The target is a lipocalin-like domain-containing protein from leotiomyceta.

Target sequence: MERPKSLRSQLTGSWSLESYYAYLPKDPSDIYHPMGPNATGIIMYEIERNGSPMYTSDGYMSAQLCNPEPSSTAAQPYIAYTGAFWLDEAGDEKGPLLHHQMRDSNLSALRGDVQRRLMKITDENDGSRYLTLAPEGPMVIGPDGLERVLVVRWKRLEDNSDGLRSHPSKDVGGKL

Starting nanobody, numbered sequentially along the chain: EVQLVESGGGLVQAGGSLRLSCVASGITISDSIMAWYRQPPGNERDWVATIYFRLTFYADSVKGRFTVSRDNAKNTLYLQMNSLEPEDTATYYCWDQFKKIWGQGTLVTVSS

Structure prediction before any mutation:
């Protein structure tokens, strides 16, 4: 399989949530799971070819994250958001910068925000492809008020166009 | 078959400098979150520095004296340690966050 050169073309498609946790630098075994240790999810990126010529976005994205073992009390059991995305490949010293317009979300605090993510696409020796998304630094997340490094990794989903024309999407979620 | 191998430790006088290396195999360090930790004699392992994309973070005790960096062509993580103090005496370990793998460590002894 010949791999496309552009970062945008590599990003296009569907990705399954592989990891979503925040660790404490002082003790990397001290891990906080914002959506539980077995969170699942899908994020999809599609380039819009017939969009507005005045629009600077590269296309649209949609994300869903699910905690399969939801608590009744505190954490969001499901996170969904959709909106435009665009990729600034020039970036700054930090590398490429991916923007998620949080147009619609089940979380009102996300709506209207533009989420900025450092991003990297990597290939593993077994043929798997991963998308790593990260905030632009450590963040306060979790019950102890300490800064943690958030790790969000997505695994490339295979194209299912061969005979499987549609998968109905479940409710979409994700805090990234 | 992932391996992290530290080197560059040794005996150094207070006020001196030392550069540690961590050569990685079985992973590409530019694709990961890499860190340095240290374990002083008889104490718990302490965080020193993390490199994450092009961001670097440091423990307060080493800020301004230590610099973490990497050379992607050599798949090697570095820790430049300047203005060394006897309290910096420790075994220094390289860590890969994605594979959860430690190196074997390299001893740094800072004499007064």
């Amino acid at each position: 399989m010949e791999r496309p050169k552009s970062l945008r073309s590599q990003l296009t498609g569907s990705w399954s949530l592989e990891s979503y946790y925040a660790y404490l630098p002082k003790d990397p075994s001290d891990i906080y799971h914002p959506m539980g240790p077995n969170a699942t999810g899908i994020i999809m990126y599609e380039i819009e070819r017939n969009g507005s010529p005045m629009y600077t976005s590269d296309g649209y994205m949609s994300a869903q994250l699910c905690n399969p073992e939801p608590s009744s009390t505190a954490a969001q059991p499901y996170i969904a958001y959709t909106g435009a995305f665009w990729l600034d490949e020039a970036g700054d010293e930090k590398g490429p910068l991916l923007h998620h317009q949080m147009r619609d979300s089940n979380l009102s605090a996300l709506r209207g925000d533009v989420q900025r993510r450092l991003m990297k696409i990597t290939d593993e020796n077994d043929g798997s492809r991963y998308l790593t998304l990260a905030p632009e630094g450590p963040m306060v997340i979790g019950p102890d008020g300490l800064e943690r490094v958030l790790v969000v990794r997505w695994k490339r989903l295979e194209d299912n166009s061969d005979g499987l024309r549609s998968h109905p999407s479940k409710d979409v979620g994700g805090k990234l | 078959e992932v391996q992290l191998v530290e080197s560059g430790g040794g005996l150094v006088q207070a006020g001196g400098s030392l550069r540690l290396s961590c050569v990685a195999s079985g992973i590409t360090i530019s694709d990961s979150i890499m860190a340095w930790y240290r374990q002083p004699p008889g104490n718990e392992r302490d965080w020193v520095a993390t490199i994450y994309f092009r961001l670097t973070f440091y423990a307060d005790s080493v800020k301004g004296r230590f610099t973490v960096s990497r050379d992607n062509a050599k798949n090697t993580l570095y820790l430049q340690m300047n203005s060394l103090e006897p309290e910096d005496t420790a075994t220094y370990y390289c860590w890969d966050q994605f594979k959860k793998i430690w190196g074997q460590g390299t001893l740094v002894t800072v004499s007064s």

All structures and effects described here are a structural model's predictions, plausible but untested by experiment.

What does Asp31Asn do in the binder's CDR1?

This candidate is predicted to bind better and becomes the parent sequence. Aspartate forms a salt bridge with the target's Lys120 and rests against its Thr122. Neutral asparagine keeps only the Thr122 contact, so the contacts do not explain the gain.

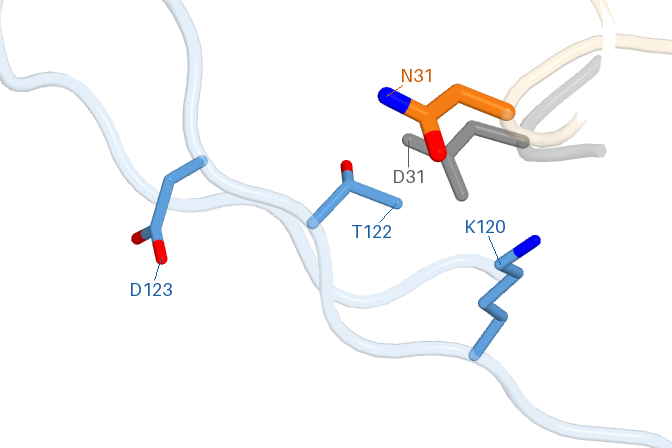
Asp31Asn (old side chain gray, new orange) beside the target's Lys120, Thr122 and Asp123 (blue). Dashes in these pictures mark polar contacts in a single prediction; the text follows the consensus of the predictions, so the two can differ.

How does Trp95Val/Lys100Val in CDR3 fare?

It is expected to be a much weaker binder, and the parent sequence stays. Trp95 lies against the target's Pro28, while Lys100 only grazes its Tyr21 and Ile31. With both valines, no reliable binding pose emerges. Losing the ring against proline is a plausible cause, though the swaps are not separated here.

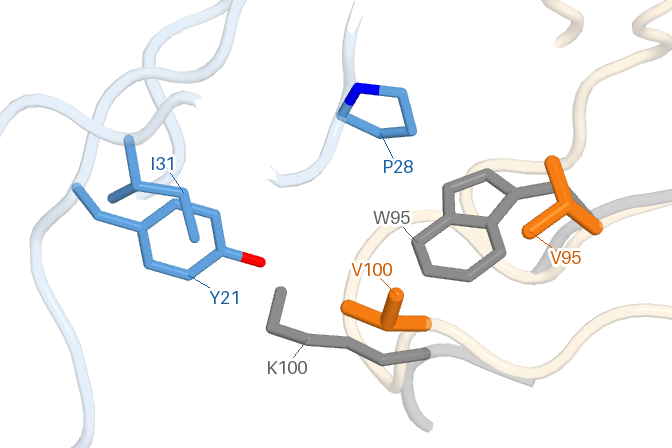
Trp95Val/Lys100Val laid onto the parent pose, with target Tyr21, Pro28 and Ile31.

What about Trp95Leu alone?

Predicted binding is far worse, so the swap is dropped. The contact with the target's Pro28 gives way to an uncertain pose. Leucine is hydrophobic too, which suggests that this position needs tryptophan's size or flat aromatic face.

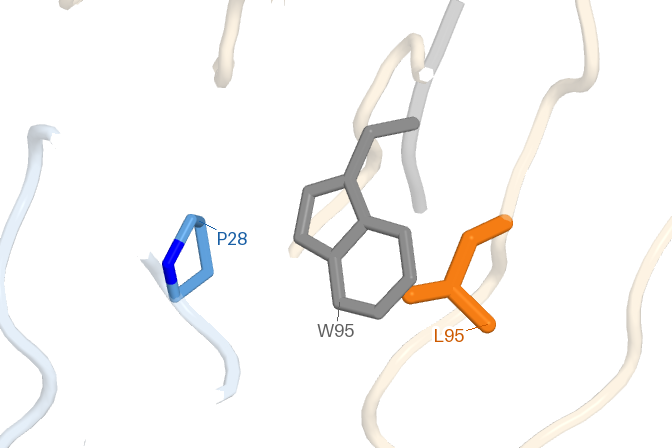
Trp95Leu with the target's Pro28.

What follows from Phe53Arg/Arg54Gly in CDR2?

The candidate is predicted to bind much worse and is set aside. Phe53 covers the target's Leu118, Met119, Lys120, Thr132 and Ala134, and Arg54 leans on the target loop from Glu93 to Gly95. The variant has no dependable placement. A positive charge beside Lys120 and the missing side chain at 54 could both contribute.

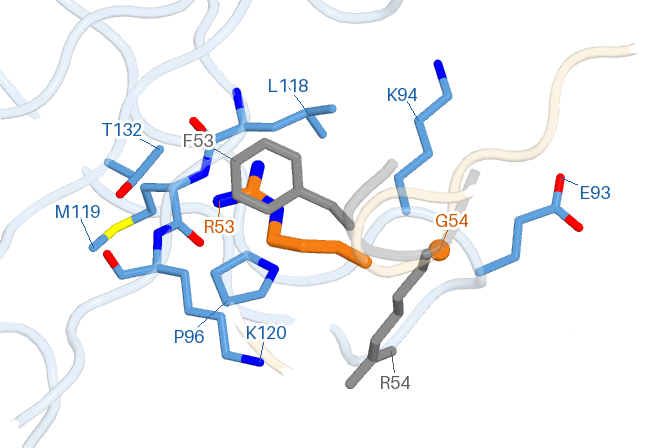
Phe53Arg/Arg54Gly laid onto the parent pose, with target residues including Glu93, Lys94, Leu118 and Lys120.

How does Tyr52His in CDR2 compare?

A stronger binder is expected, and it becomes the parent sequence. Tyrosine touches the target's Ala134 and Val149 and hydrogen-bonds to its Pro135 backbone. Histidine instead bonds to the target's Tyr23 and sits against that ring and Val151. The pose shifts, linking the binder's Asn31 to target Thr132 while the binder's Tyr37 loses its contacts. The smaller ring may allow a better overall fit.

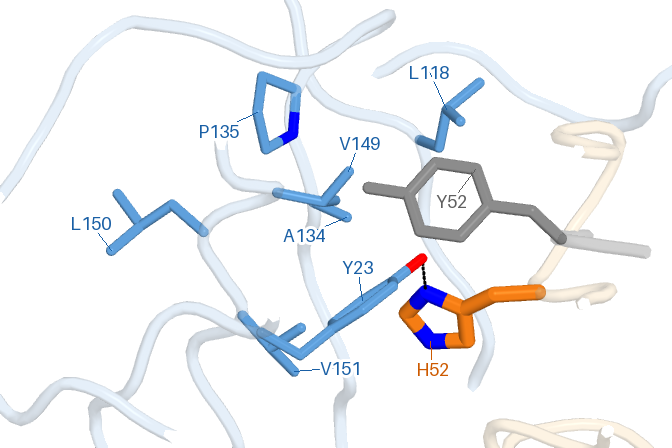
Tyr52His among target residues including Tyr23, Ala134, Pro135, Val149 and Val151.

What happens with Asn31Arg/Phe57Gly?

This pair is expected to make a far weaker binder and is not kept. Asn31 now hydrogen-bonds to the target's Thr122 and Thr132, while Phe57 in CDR2 meets its Pro25, Pro138 and Val149. The variant cannot be placed with confidence. Arginine may be repelled by target Lys120, and glycine removes hydrophobic surface, but their shares are unknown.

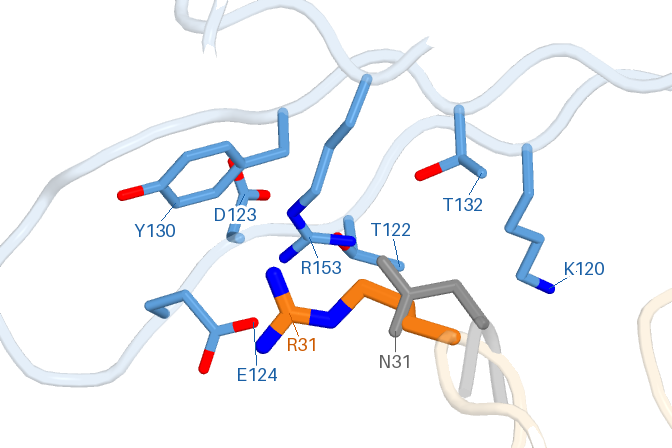
Asn31Arg laid onto the parent pose, with target residues including Lys120, Thr122 and Thr132.

And Phe57Val/Phe98Asp?

The model predicts better binding, and both swaps join the parent sequence. Valine retains the target's Pro25 and Pro138 but gives up Val149. In CDR3, Phe98 rests on the target's Arg153, whereas aspartate finds no lasting partner. Elsewhere, the binder's Asn31 bonds to target Lys120 instead of Thr132. These contacts do not clearly account for the gain.

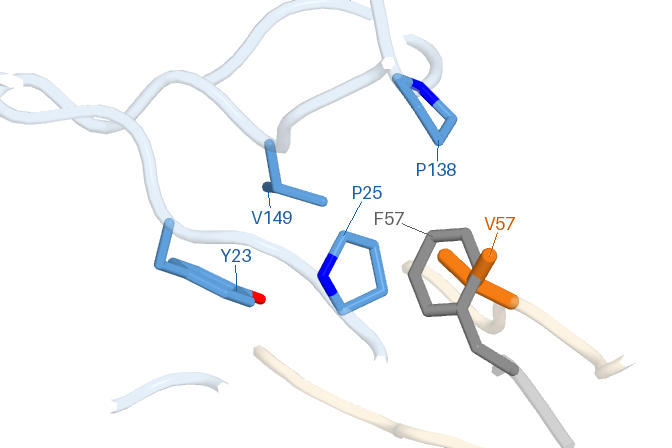
Phe57Val with the target's Tyr23, Pro25, Pro138 and Val149.

What is the effect of Ile33Glu/Lys99Arg?

It is predicted to bind better, giving a new parent sequence. In CDR1, Ile33 touches the target's Tyr23 and Pro28; glutamate hydrogen-bonds to Tyr23 and lies against it and Val151. Position 99 in CDR3 has no steady contact before or after. The pose moves, and the binder's Thr28 gains hydrogen bonds to target Asp123 and Glu124. These polar links may explain the improvement, though neither swap is tested alone.

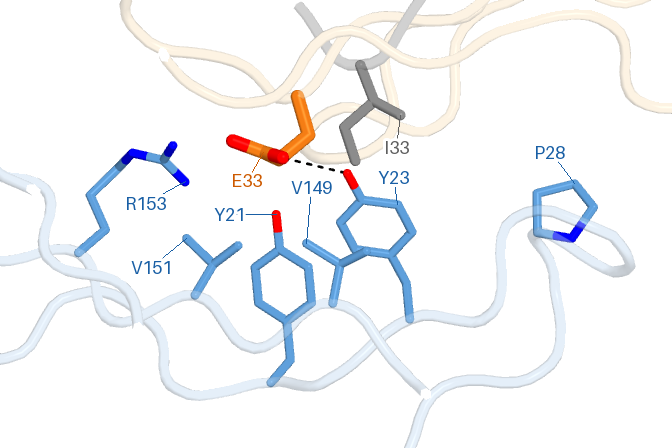
Ile33Glu among target residues including Tyr23, Pro28 and Val151.

Where does Ser32Asp/Arg54Leu lead?

To a much weaker predicted binder, leaving the parent sequence unchanged. In CDR1, Ser32 brushes the target's Arg153, and aspartate merely brushes its Lys120. Arg54 hydrogen-bonds to the target's Asp92 backbone and contacts Lys94 and Gly95; leucine, unable to make that bond, keeps only Gly95. The binder's Thr28 also loses its bonds, so the penalty may arise in both loops.

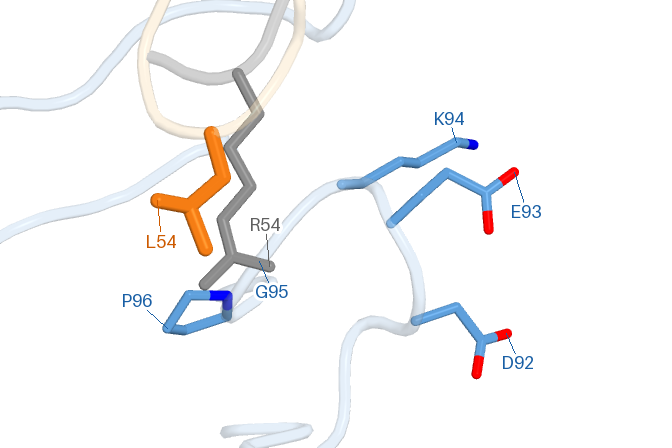
Arg54Leu beside the target loop from Asp92 to Pro96.

How does the single swap Phe53Met turn out?

It is predicted to bind far worse and is discarded. Methionine keeps four of phenylalanine's target partners but loses Leu133 and Ala134, and the bonds from the binder's Thr28 disappear. A flexible chain probably fills this patch less well than a rigid ring.

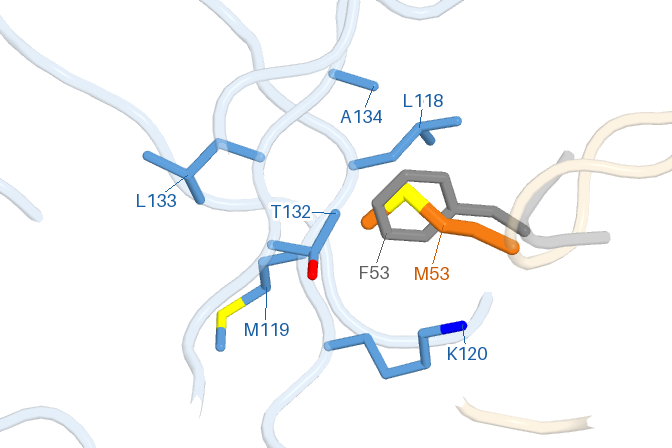
Phe53Met with the target's Leu118, Met119, Lys120, Thr132, Leu133 and Ala134.

What does Phe53Leu/Leu55Phe bring?

The expected result is a weaker binder, so neither swap stays. Leucine at 53 loses the target's Met119 and Leu133. Leu55 hardly reaches the target, while phenylalanine there contacts its Leu118, Gly137, Pro138 and Val149. That added surface apparently does not offset the poorer coverage at 53 and the bonds lost from the binder's Thr28.

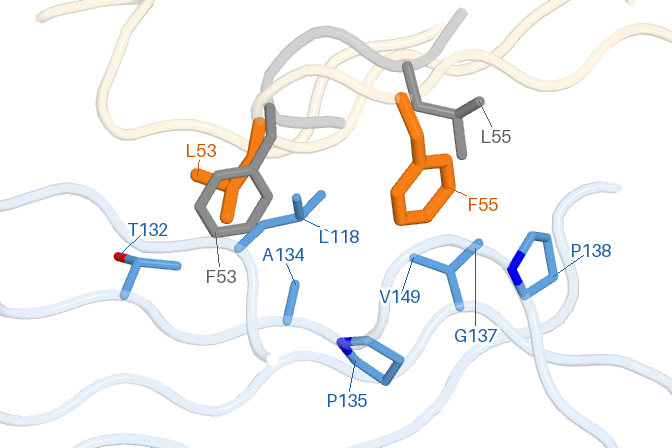
Phe53Leu/Leu55Phe with target residues including Leu118, Ala134, Pro138 and Val149.

What if Asp98Phe restores the starting residue?

The candidate is predicted to bind worse, and aspartate remains. In the current parent pose, Asp98 hydrogen-bonds to the target's Tyr21 and forms a salt bridge with its Arg153. Phenylalanine only rests against target Glu18 and Arg153. The binder's Glu33 takes over both polar links but abandons its bond to Tyr23. An acid at 98 seems to suit this basic spot.

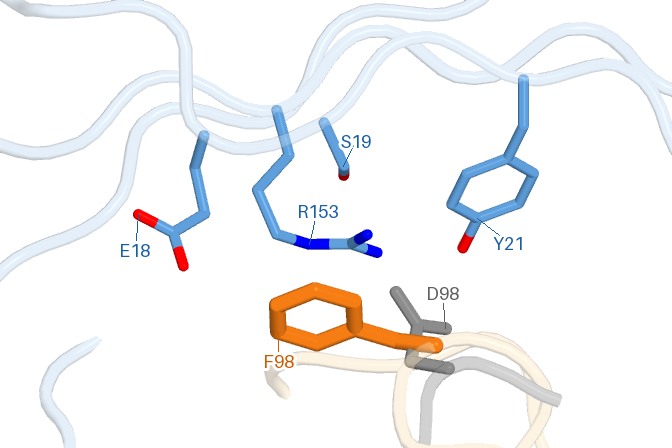
Asp98Phe with the target's Glu18, Ser19, Tyr21 and Arg153.

How does Asn31His/Arg54Trp perform?

A weaker binder is expected, and the parent sequence stands. Asn31 now hydrogen-bonds to the target's Thr122, Asp123, Glu124 and Arg153; histidine just touches Thr122 and bonds to Lys120 through its own backbone. Tryptophan trades arginine's bond to the target's Asp92 backbone for one to Pro96 and adds Leu118. The lost CDR1 network, including Thr28's bonds, may outweigh that added contact.

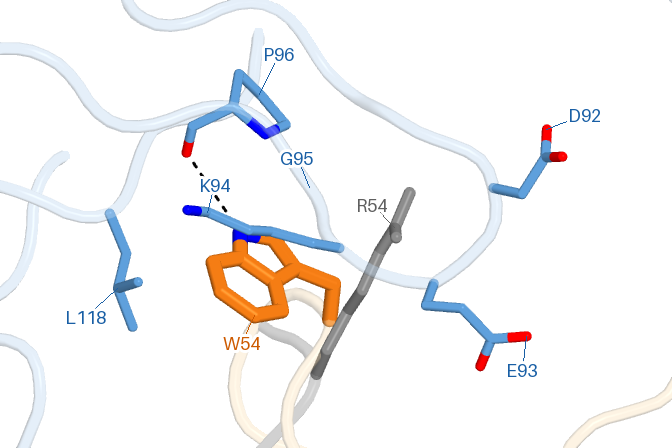
Arg54Trp with the target's Asp92 to Pro96 loop and Leu118.

What comes of Asn31Asp/His52Asn?

This candidate is predicted to bind worse and is not adopted. Aspartate regains the salt bridge to the target's Lys120, but the hydrogen bonds of the binder's Asn31 and Thr28 vanish. His52 rests on target Val149, which asparagine scarcely reaches. Either swap could matter, though the first candidate also favors asparagine at 31, perhaps because its amide can donate hydrogen bonds.

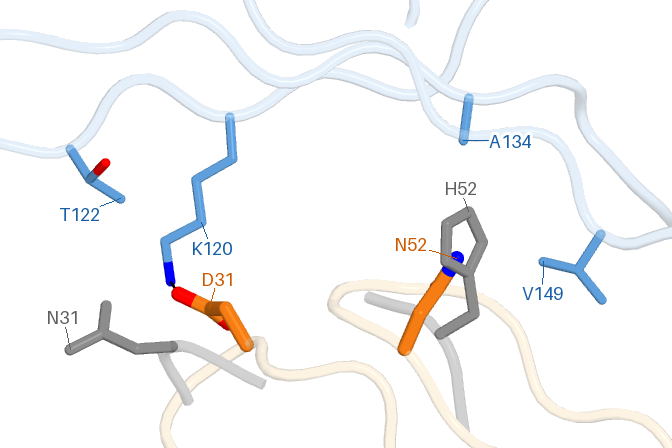
Asn31Asp/His52Asn with the parent laid onto the new pose, beside target Lys120, Thr122, Ala134 and Val149.

What does Phe53Glu do?

Binding is predicted to be far worse, and the swap is rejected. Phenylalanine spans the target's Leu118 to Lys120 and Thr132 to Ala134, while glutamate yields no trustworthy pose. Despite the nearby lysine, this patch appears to need a broad nonpolar face.

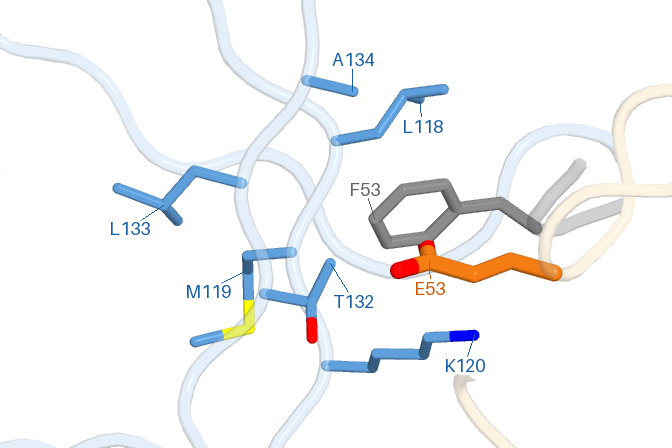
Phe53Glu laid onto the parent pose, with target Leu118 to Lys120 and Thr132 to Ala134.

Which design is best overall?

The one carrying Asp31Asn/Ile33Glu/Tyr52His/Phe57Val/Phe98Asp/Lys99Arg is expected to be a much stronger binder than the start, with a confidently modelled interface.

Its sequence: EVQLVESGGGLVQAGGSLRLSCVASGITISNSEMAWYRQPPGNERDWVATIHFRLTVYADSVKGRFTVSRDNAKNTLYLQMNSLEPEDTATYYCWDQDRKIWGQGTLVTVSS

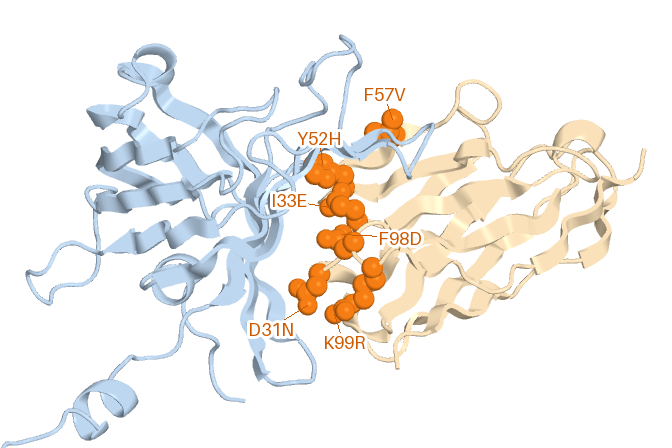
The final complex, with the target pale blue, the binder pale orange and side chains that differ from the start as orange spheres.

What does this target want from a binder?

The predictions favor two aromatic anchors: the binder's Phe53 on the target strands around Leu118 and Ala134, and its Trp95 against target Pro28. Around them they favor polar partners. The binder's Thr28 and Asn31 bond to the target's Thr122 to Glu124 stretch, and its Asp98 pairs with target Tyr21 and Arg153. Histidine is preferred over tyrosine at binder position 52, near target Val149. The binder's Glu33 against target Tyr23, and Arg54 reaching the target's Asp92 backbone, also fit, though neither is tested alone.

The predictions argue against aliphatic or charged replacements at 53, smaller aliphatic residues at 95, and giving up the CDR1 hydrogen bonds for a lone salt bridge or extra packing elsewhere.